How can a small protein grip a surface where nonpolar patches lie among charged side chains? This site on a YCII-related domain-containing protein from Actinomycetes is mostly helical, with a tyrosine, an alanine and prolines to pack against, alongside an arginine and several acidic residues. A binder has to cover the nonpolar parts without leaving those charges cut off from water or a partner.

Target sequence: MSHFAVELVYGPDRARLEEVRPAHREYAKRLAEEGVLLAGGPWADDSGAMLVYSATDVDELRGVLDADPYTPAGVIEKVTIREWTPRTGQWL

Starting minibinder, 74 residues: SRPLSISQMARLFWRAGKEAREEGVDSPEVQAMIAELRESVRLSPKNRDLMEIWREAYKDDPAHRRVAELALER

The predicted pose of the binder on its target:
């Protein structure tokens, strides 16, 4: 299992984002229950989000991200993925 | 007899919609993927809930919408 830091930048359609957010949160809740999403949430200014995923590899992660309700809604302007090594933290 | 994980569900759902767009939903390959999704939905209330999320999320994507609809049929 590898860990990935993902940053989302939201696009300008705030109304569409708010409309889809409940579906995204239900999907995220299921991912968390299954150990795929370890932590996640929007920035304080709600301009985007930071999330940490556990997946076998980046291809598996891409499948998980592609199926996120935000994706077909077109509300994500940018996705950045970086593999990282969790080292220290109370959540580890 | 074991339901698919969320990662397996996500990959299969996305692929089924993509293939349905390219080959048609009635193709044997797409129908096999839909049958696998349907069985997983039958075995797991959590996977049924997930497919309901996708049916709504993909409502404006005819290929994925149709895959989700068929996976939710008995």

Every structure here is computed, and every binding outcome is inferred from those models, not measured. Each mutant is made from and compared with the parent sequence, meaning the best design so far. Replacements are always in the binder, and target residues are marked as such.

In binder helix 3, N47 hydrogen-bonds to target R30, while Y58 hydrogen-bonds to the backbone of target D66 and rests against target P72. True or false: with N47Q and Y58L, the binder binds less well than the parent sequence.

Prediction: True, far less well. The mutant cannot be placed reliably on the target. Leucine lacks tyrosine's reach and hydroxyl, a plausible cost, though the two replacements are not separated.

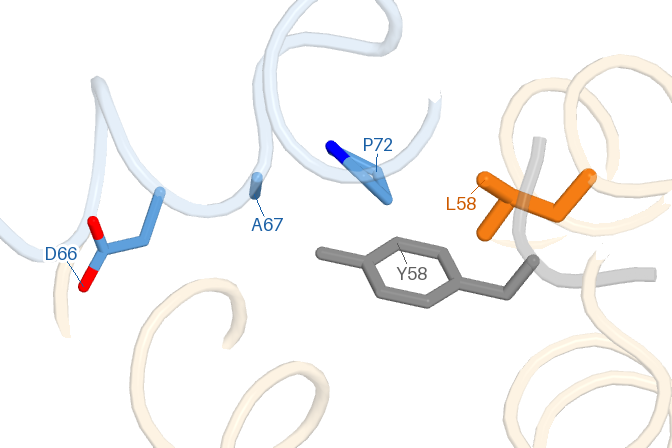
Y58L near target D66, A67 and P72, with the old side chain gray, the new one orange and target residues blue. Dashes in these pictures mark polar contacts in a single prediction; a bond that most other predictions lack is treated as absent in the text.

Along the same helix, L50, I53 and A57 lie against target Y27, E26 and P69, respectively. Would L50T, I53K and A57V hurt how the binder sticks?

Prediction: Yes, they are expected to hurt. No dependable binding arrangement emerges. Threonine and lysine may make this packing face too polar.

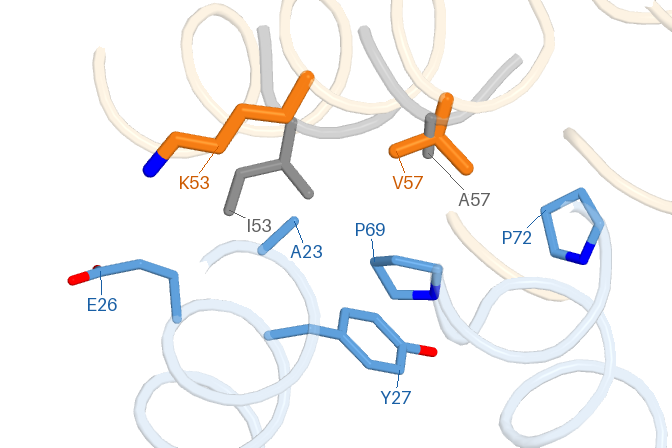
I53K and A57V near target E26, Y27 and P69.

In helix 1, I6 touches target R30, L31 and E34, with a backbone hydrogen bond to the last. A10 grazes target Y27, G63, V64 and A67. Does the mutant with I6D and A10I bind more tightly than the parent sequence?

Prediction: No, modelled binding is far weaker, and the binder's position is uncertain. A charge at a packing position or extra bulk close to the target helix could be responsible.

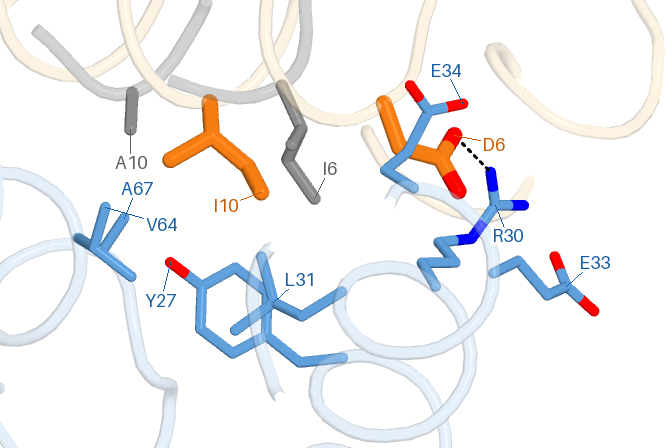
I6D and A10I near target Y27, R30, E34 and V64.

Binder K46 meets target R30 through packing and a backbone hydrogen bond, A10 skims the target surface, and Y58 contacts target D66 and P72. Is a mutant with A10V, K46E and Y58K better, worse or the same for binding?

Prediction: Far worse. With no trustworthy complex to inspect, crowding at 10, charge reversal at 46 and loss of the ring at 58 all remain possible causes.

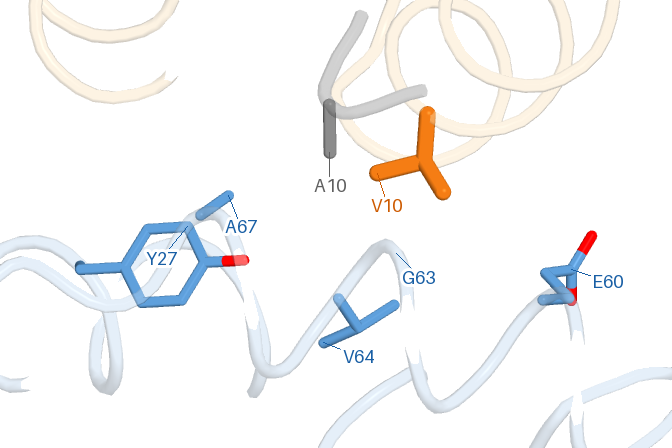
A10V near target Y27, G63, V64 and A67.

Binder W54 lies against target Y27 and A67 and hydrogen-bonds to the latter's backbone. I6 touches target R30, L31 and E34, and A57 touches target P69. True or false: I6V, W54Y and A57S weaken binding.

Prediction: False, it should bind about as well, and the parent sequence stays. All three positions keep their packing partners, although the hydrogen bond from 54 and the packing of K46 against target R30 disappear. That hydrogen bond therefore seems dispensable.

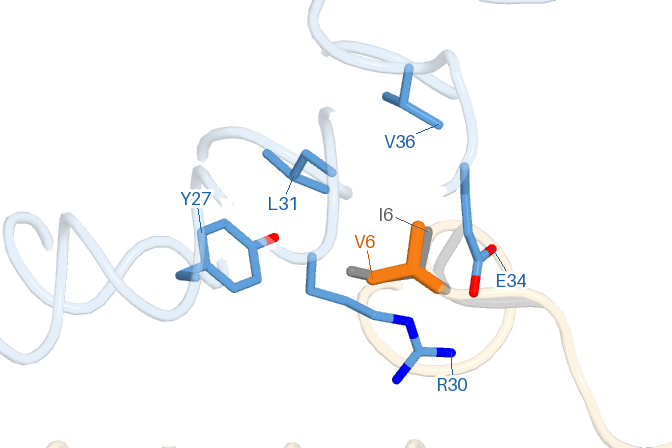
I6V near target R30, L31 and E34.

Binder W14 rests on target D66, and W54 on target Y27 and A67. Would W14Y and W54L hurt binding?

Prediction: No, they should help, and this mutant becomes the parent sequence. Y14 reaches target D66 and A67, while L54 keeps only target Y27. Binder R11 now meets target D59 and G63, K46 moves from target R30 to target E34, and I6 leaves target L31. Smaller side chains may let the helices settle differently, though neither replacement can be credited alone.

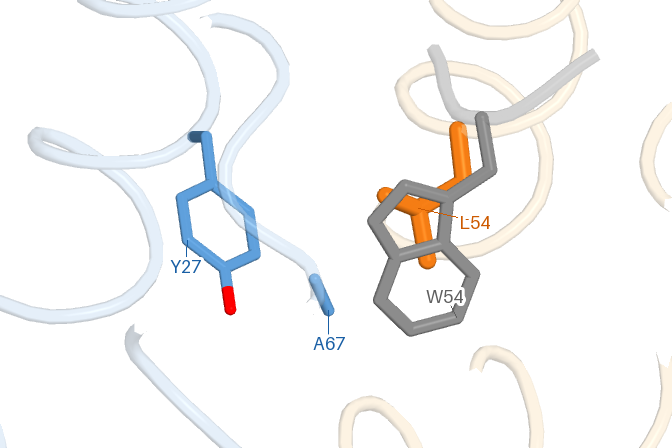
W54L near target Y27 and A67.

Now S7 touches target E60, A10 touches target Y27, and R11 lies along target D59 and G63. Does the mutant with S7I, A10V and R11Y bind more tightly?

Prediction: No, computed binding is far weaker, with no convincing placement. Helix 1 may fit poorly with bulkier groups at 7 and 10, and it loses a positive charge beside acidic target residues.

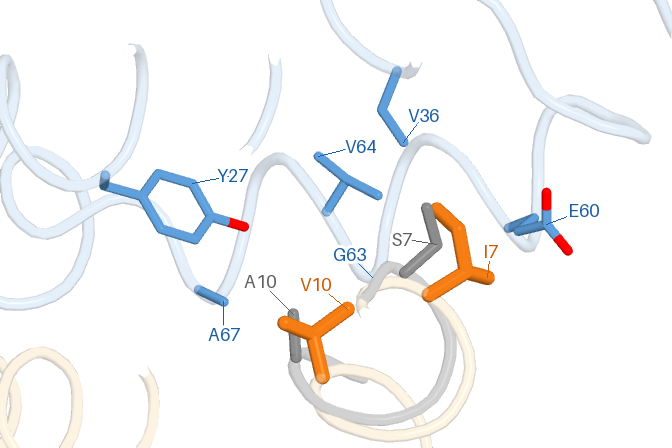
A10V and S7I near target Y27, E60 and V64.

Binder D49 packs against target R30 and forms a salt bridge with it, while R11 contacts target D59 and G63. Is binding better, worse or the same with R11Y and D49E?

Prediction: Far worse. The new contacts cannot be read reliably. Since D49E preserves the charge, suspicion falls on R11Y, which the previous mutant shares.

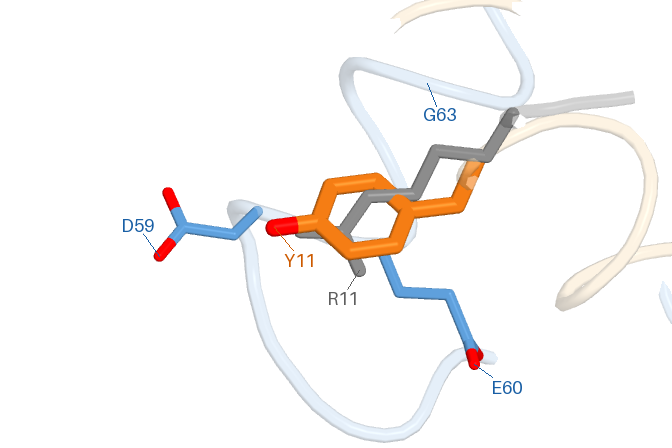
R11Y near target D59, E60 and G63.

In the parent sequence, N47 has no lasting target contact and D49 pairs with target R30. Y58 touches target A67 and P72 and hydrogen-bonds to that alanine's backbone. True or false: with N47Q, D49E and Y58W, the binder binds less well.

Prediction: False, it should bind far better, and all three are carried forward. W58 keeps tyrosine's contacts and adds target T71, E49 keeps the salt bridge, and Q47 has no steady partner. Target A67 gains contact with binder L54 and loses it with binder Y14. The broader indole ring, which still donates a hydrogen bond, is a plausible contributor, but its effect is not isolated.

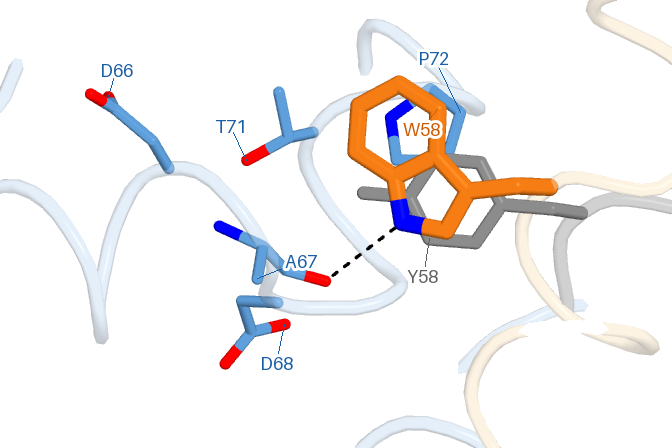
Y58W near target A67, T71 and P72.

Binder I6 now touches target R30 and E34, A10 only brushes the target, and I53 spans target E26, Y27 and R30. Would I6W, A10Y and I53D hurt binding?

Prediction: Yes, they are expected to hurt greatly, and no clear binding mode remains. Two large rings may crowd helix 1, while aspartate replaces nonpolar packing with a negative charge near target E26.

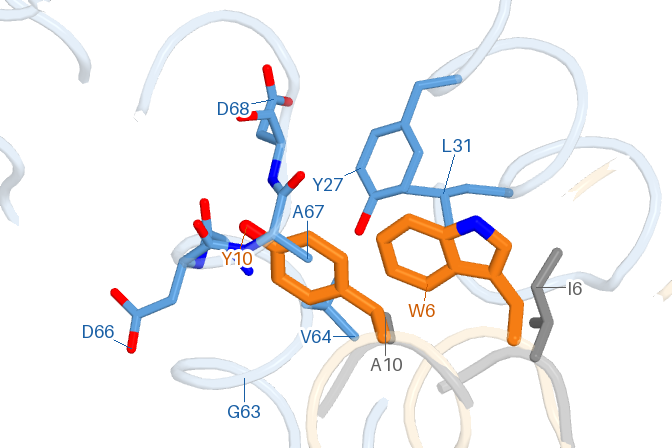
I6W and A10Y laid onto the parent's pose, near target Y27, L31, V64 and A67.

Binder K46 forms a salt bridge with target E34, I53 covers target E26, Y27 and R30, and L54 meets target Y27 and A67. Does the mutant with K46L, I53M and L54V bind more tightly?

Prediction: No, modelled binding is far weaker. L46 rests on target R30 with no salt bridge, M53 keeps only target E26 and Y27, and V54 scarcely reaches target A67. The lost charge pair and thinner packing probably both matter.

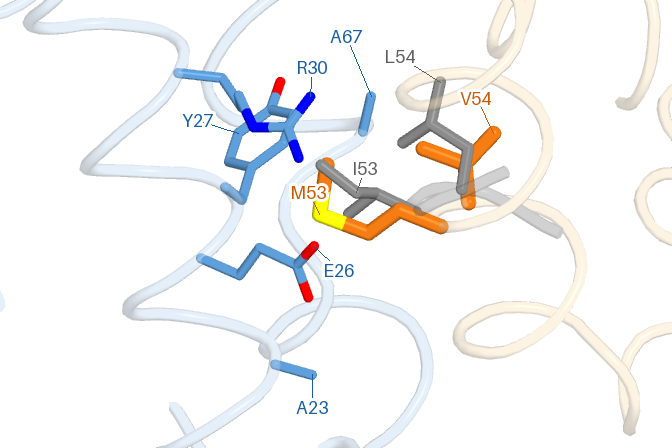
I53M and L54V near target E26, Y27, R30 and A67.

Binder S7 sits against target E60, Q47 has no steady partner, and L54 contacts target Y27 and A67. Is a mutant with S7D, Q47T and L54E better, worse or the same?

Prediction: Far worse, without a reliable bound structure. Aspartate may repel target E60, and glutamate would be costly to bury against a nonpolar patch.

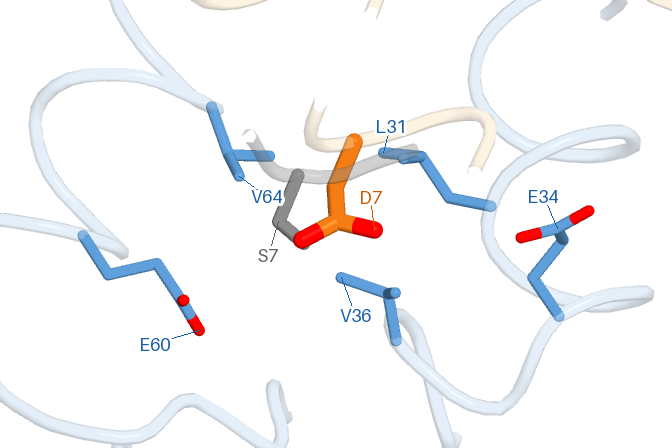
S7D near target V36, E60 and V64.

Binder W58 covers target A67, T71 and P72, S7 meets target E60, and I53 meets target E26, Y27 and R30. True or false: S7V, I53Y and W58E weaken binding.

Prediction: True, by a large margin, and the modelled position is doubtful. Glutamate can replace neither the indole's surface nor its hydrogen-bond donor, and tyrosine may fit poorly at 53.

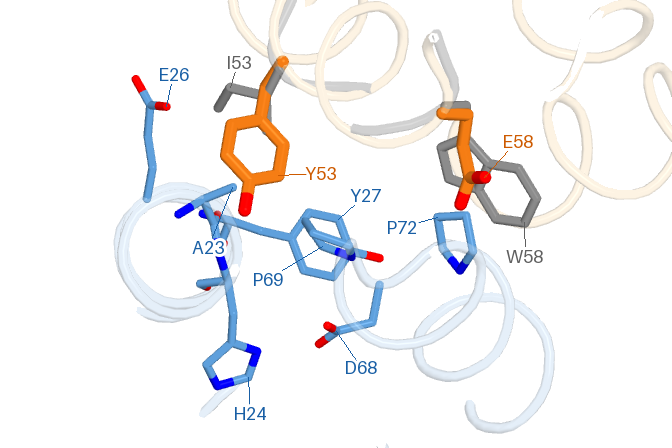
W58E and I53Y laid onto the parent's pose, near target E26, Y27, P69 and P72.

Binder I6 lies against target R30 and E34, and L50 against target Y27. Would I6R and L50Y hurt how the binder sticks?

Prediction: Yes, they should hurt badly. The complex is too uncertain to show why, but both replacements put larger, more polar groups where compact hydrocarbon side chains fit.

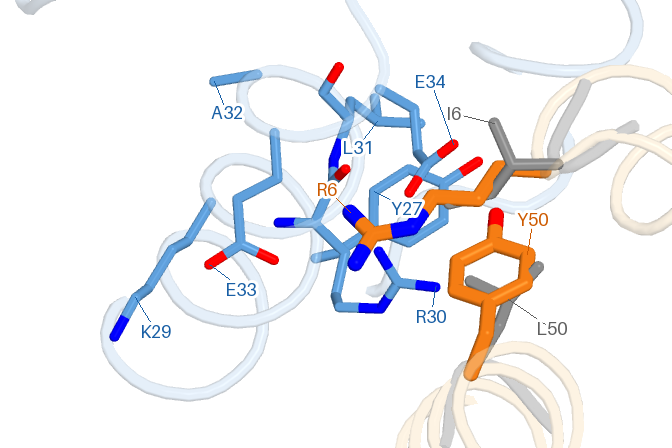
I6R and L50Y laid onto the parent's pose, near target Y27, R30 and E34.

Binder S7 touches target E60, while binder E23 has no regular target contact. Does the mutant with S7A and E23R bind more tightly?

Prediction: No, computed binding is essentially unchanged, and the parent sequence is kept. A7 still touches target E60, and R23 finds no steady partner. The serine hydroxyl appears unnecessary.

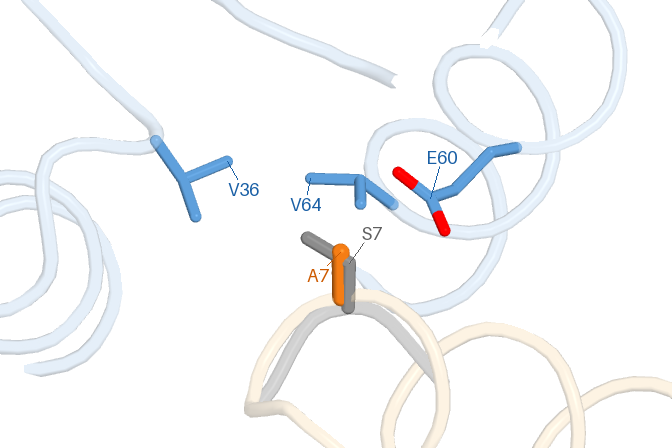
S7A near target V36, E60 and V64.

Binder Y14 rests on target D66, K46 pairs with target E34, and L54 touches target Y27 and A67. Is binding better, worse or the same with Y14L, K46V and L54Y?

Prediction: Far worse. L14 touches target G63, D66 and A67, Y54 keeps leucine's partners, and L50 and I53 add target R30 and P69, respectively. However, V46 meets target E34 without a salt bridge, R11 leaves target G63, and W58 loses its packing and hydrogen bond with target A67. These losses seem to outweigh the added packing.

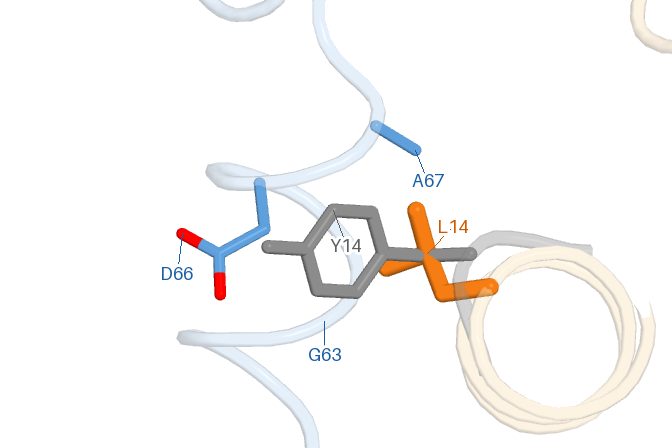
Y14L near target G63, D66 and A67.

Binder I6 contacts target R30 and E34, S7 contacts target E60, and E49 pairs with target R30. True or false: with I6D, S7V and E49Q, the binder binds less well.

Prediction: True, far less well. D6 forms a salt bridge with target R30 but sits against the like-charged target E34. V7 touches target V36, E60 and V64. Q49 only grazes target R30, which gains a hydrogen bond from Q47 and packing from L50. Repulsion and the loss of the original salt bridge may cancel these gains and more.

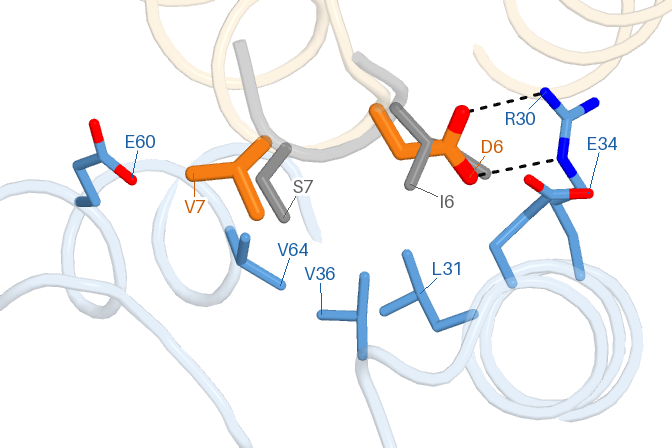
I6D and S7V near target R30, E34, V36 and E60.

Binder K46 pairs with target E34, Q47 has no steady contact, and W58 spans target A67, T71 and P72. Would K46E, Q47D and W58Y hurt binding?

Prediction: Yes, a large loss is expected, with no settled placement. Glutamate at 46 could repel target E34, and tyrosine offers less surface than tryptophan.

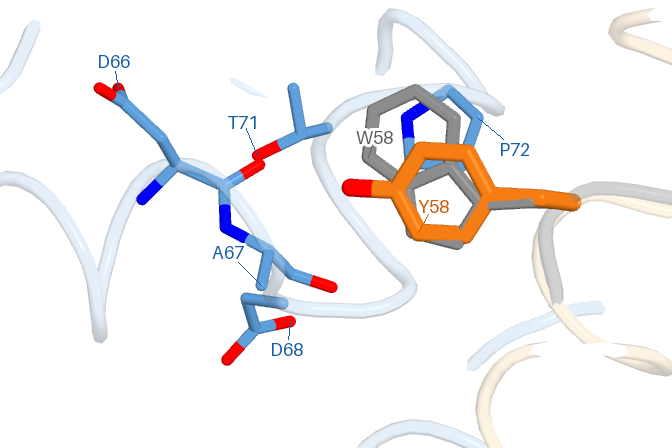
W58Y laid onto the parent's pose, near target A67, T71 and P72.

The best design overall carries W14Y, N47Q, D49E, W54L and Y58W. It is predicted to bind far better than the starting design, and its interface is modelled with confidence.

Final sequence: SRPLSISQMARLFYRAGKEAREEGVDSPEVQAMIAELRESVRLSPKQRELMEILREAWKDDPAHRRVAELALER

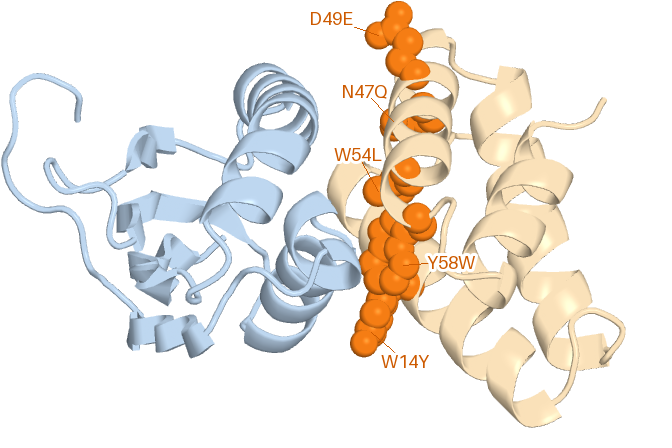
The final complex, with the target pale blue, the binder pale orange and side chains that differ from the start as orange spheres.

What does this target want from a binder? The predictions favor a nonpolar face on helix 3, with L50, I53 and L54 around target Y27 and a small residue at 57 against target P69. At 58 they favor tryptophan, which covers target A67, T71 and P72 and hydrogen-bonds to the backbone of target A67. Beside this face they favor complementary charges, K46 for target E34 and E49 for target R30. On helix 1, the preferences are isoleucine or valine at 6, serine or alanine at 7, alanine at 10, arginine at 11 near target D59, and tyrosine at 14 against target D66.

Because every mutant combines replacements, these single-position preferences are inferences. With that caution, the predictions argue against enlarging position 10, putting charge at 6, 53, 54 or 58, placing acids beside target E34 or E60, and giving up either salt bridge for extra packing.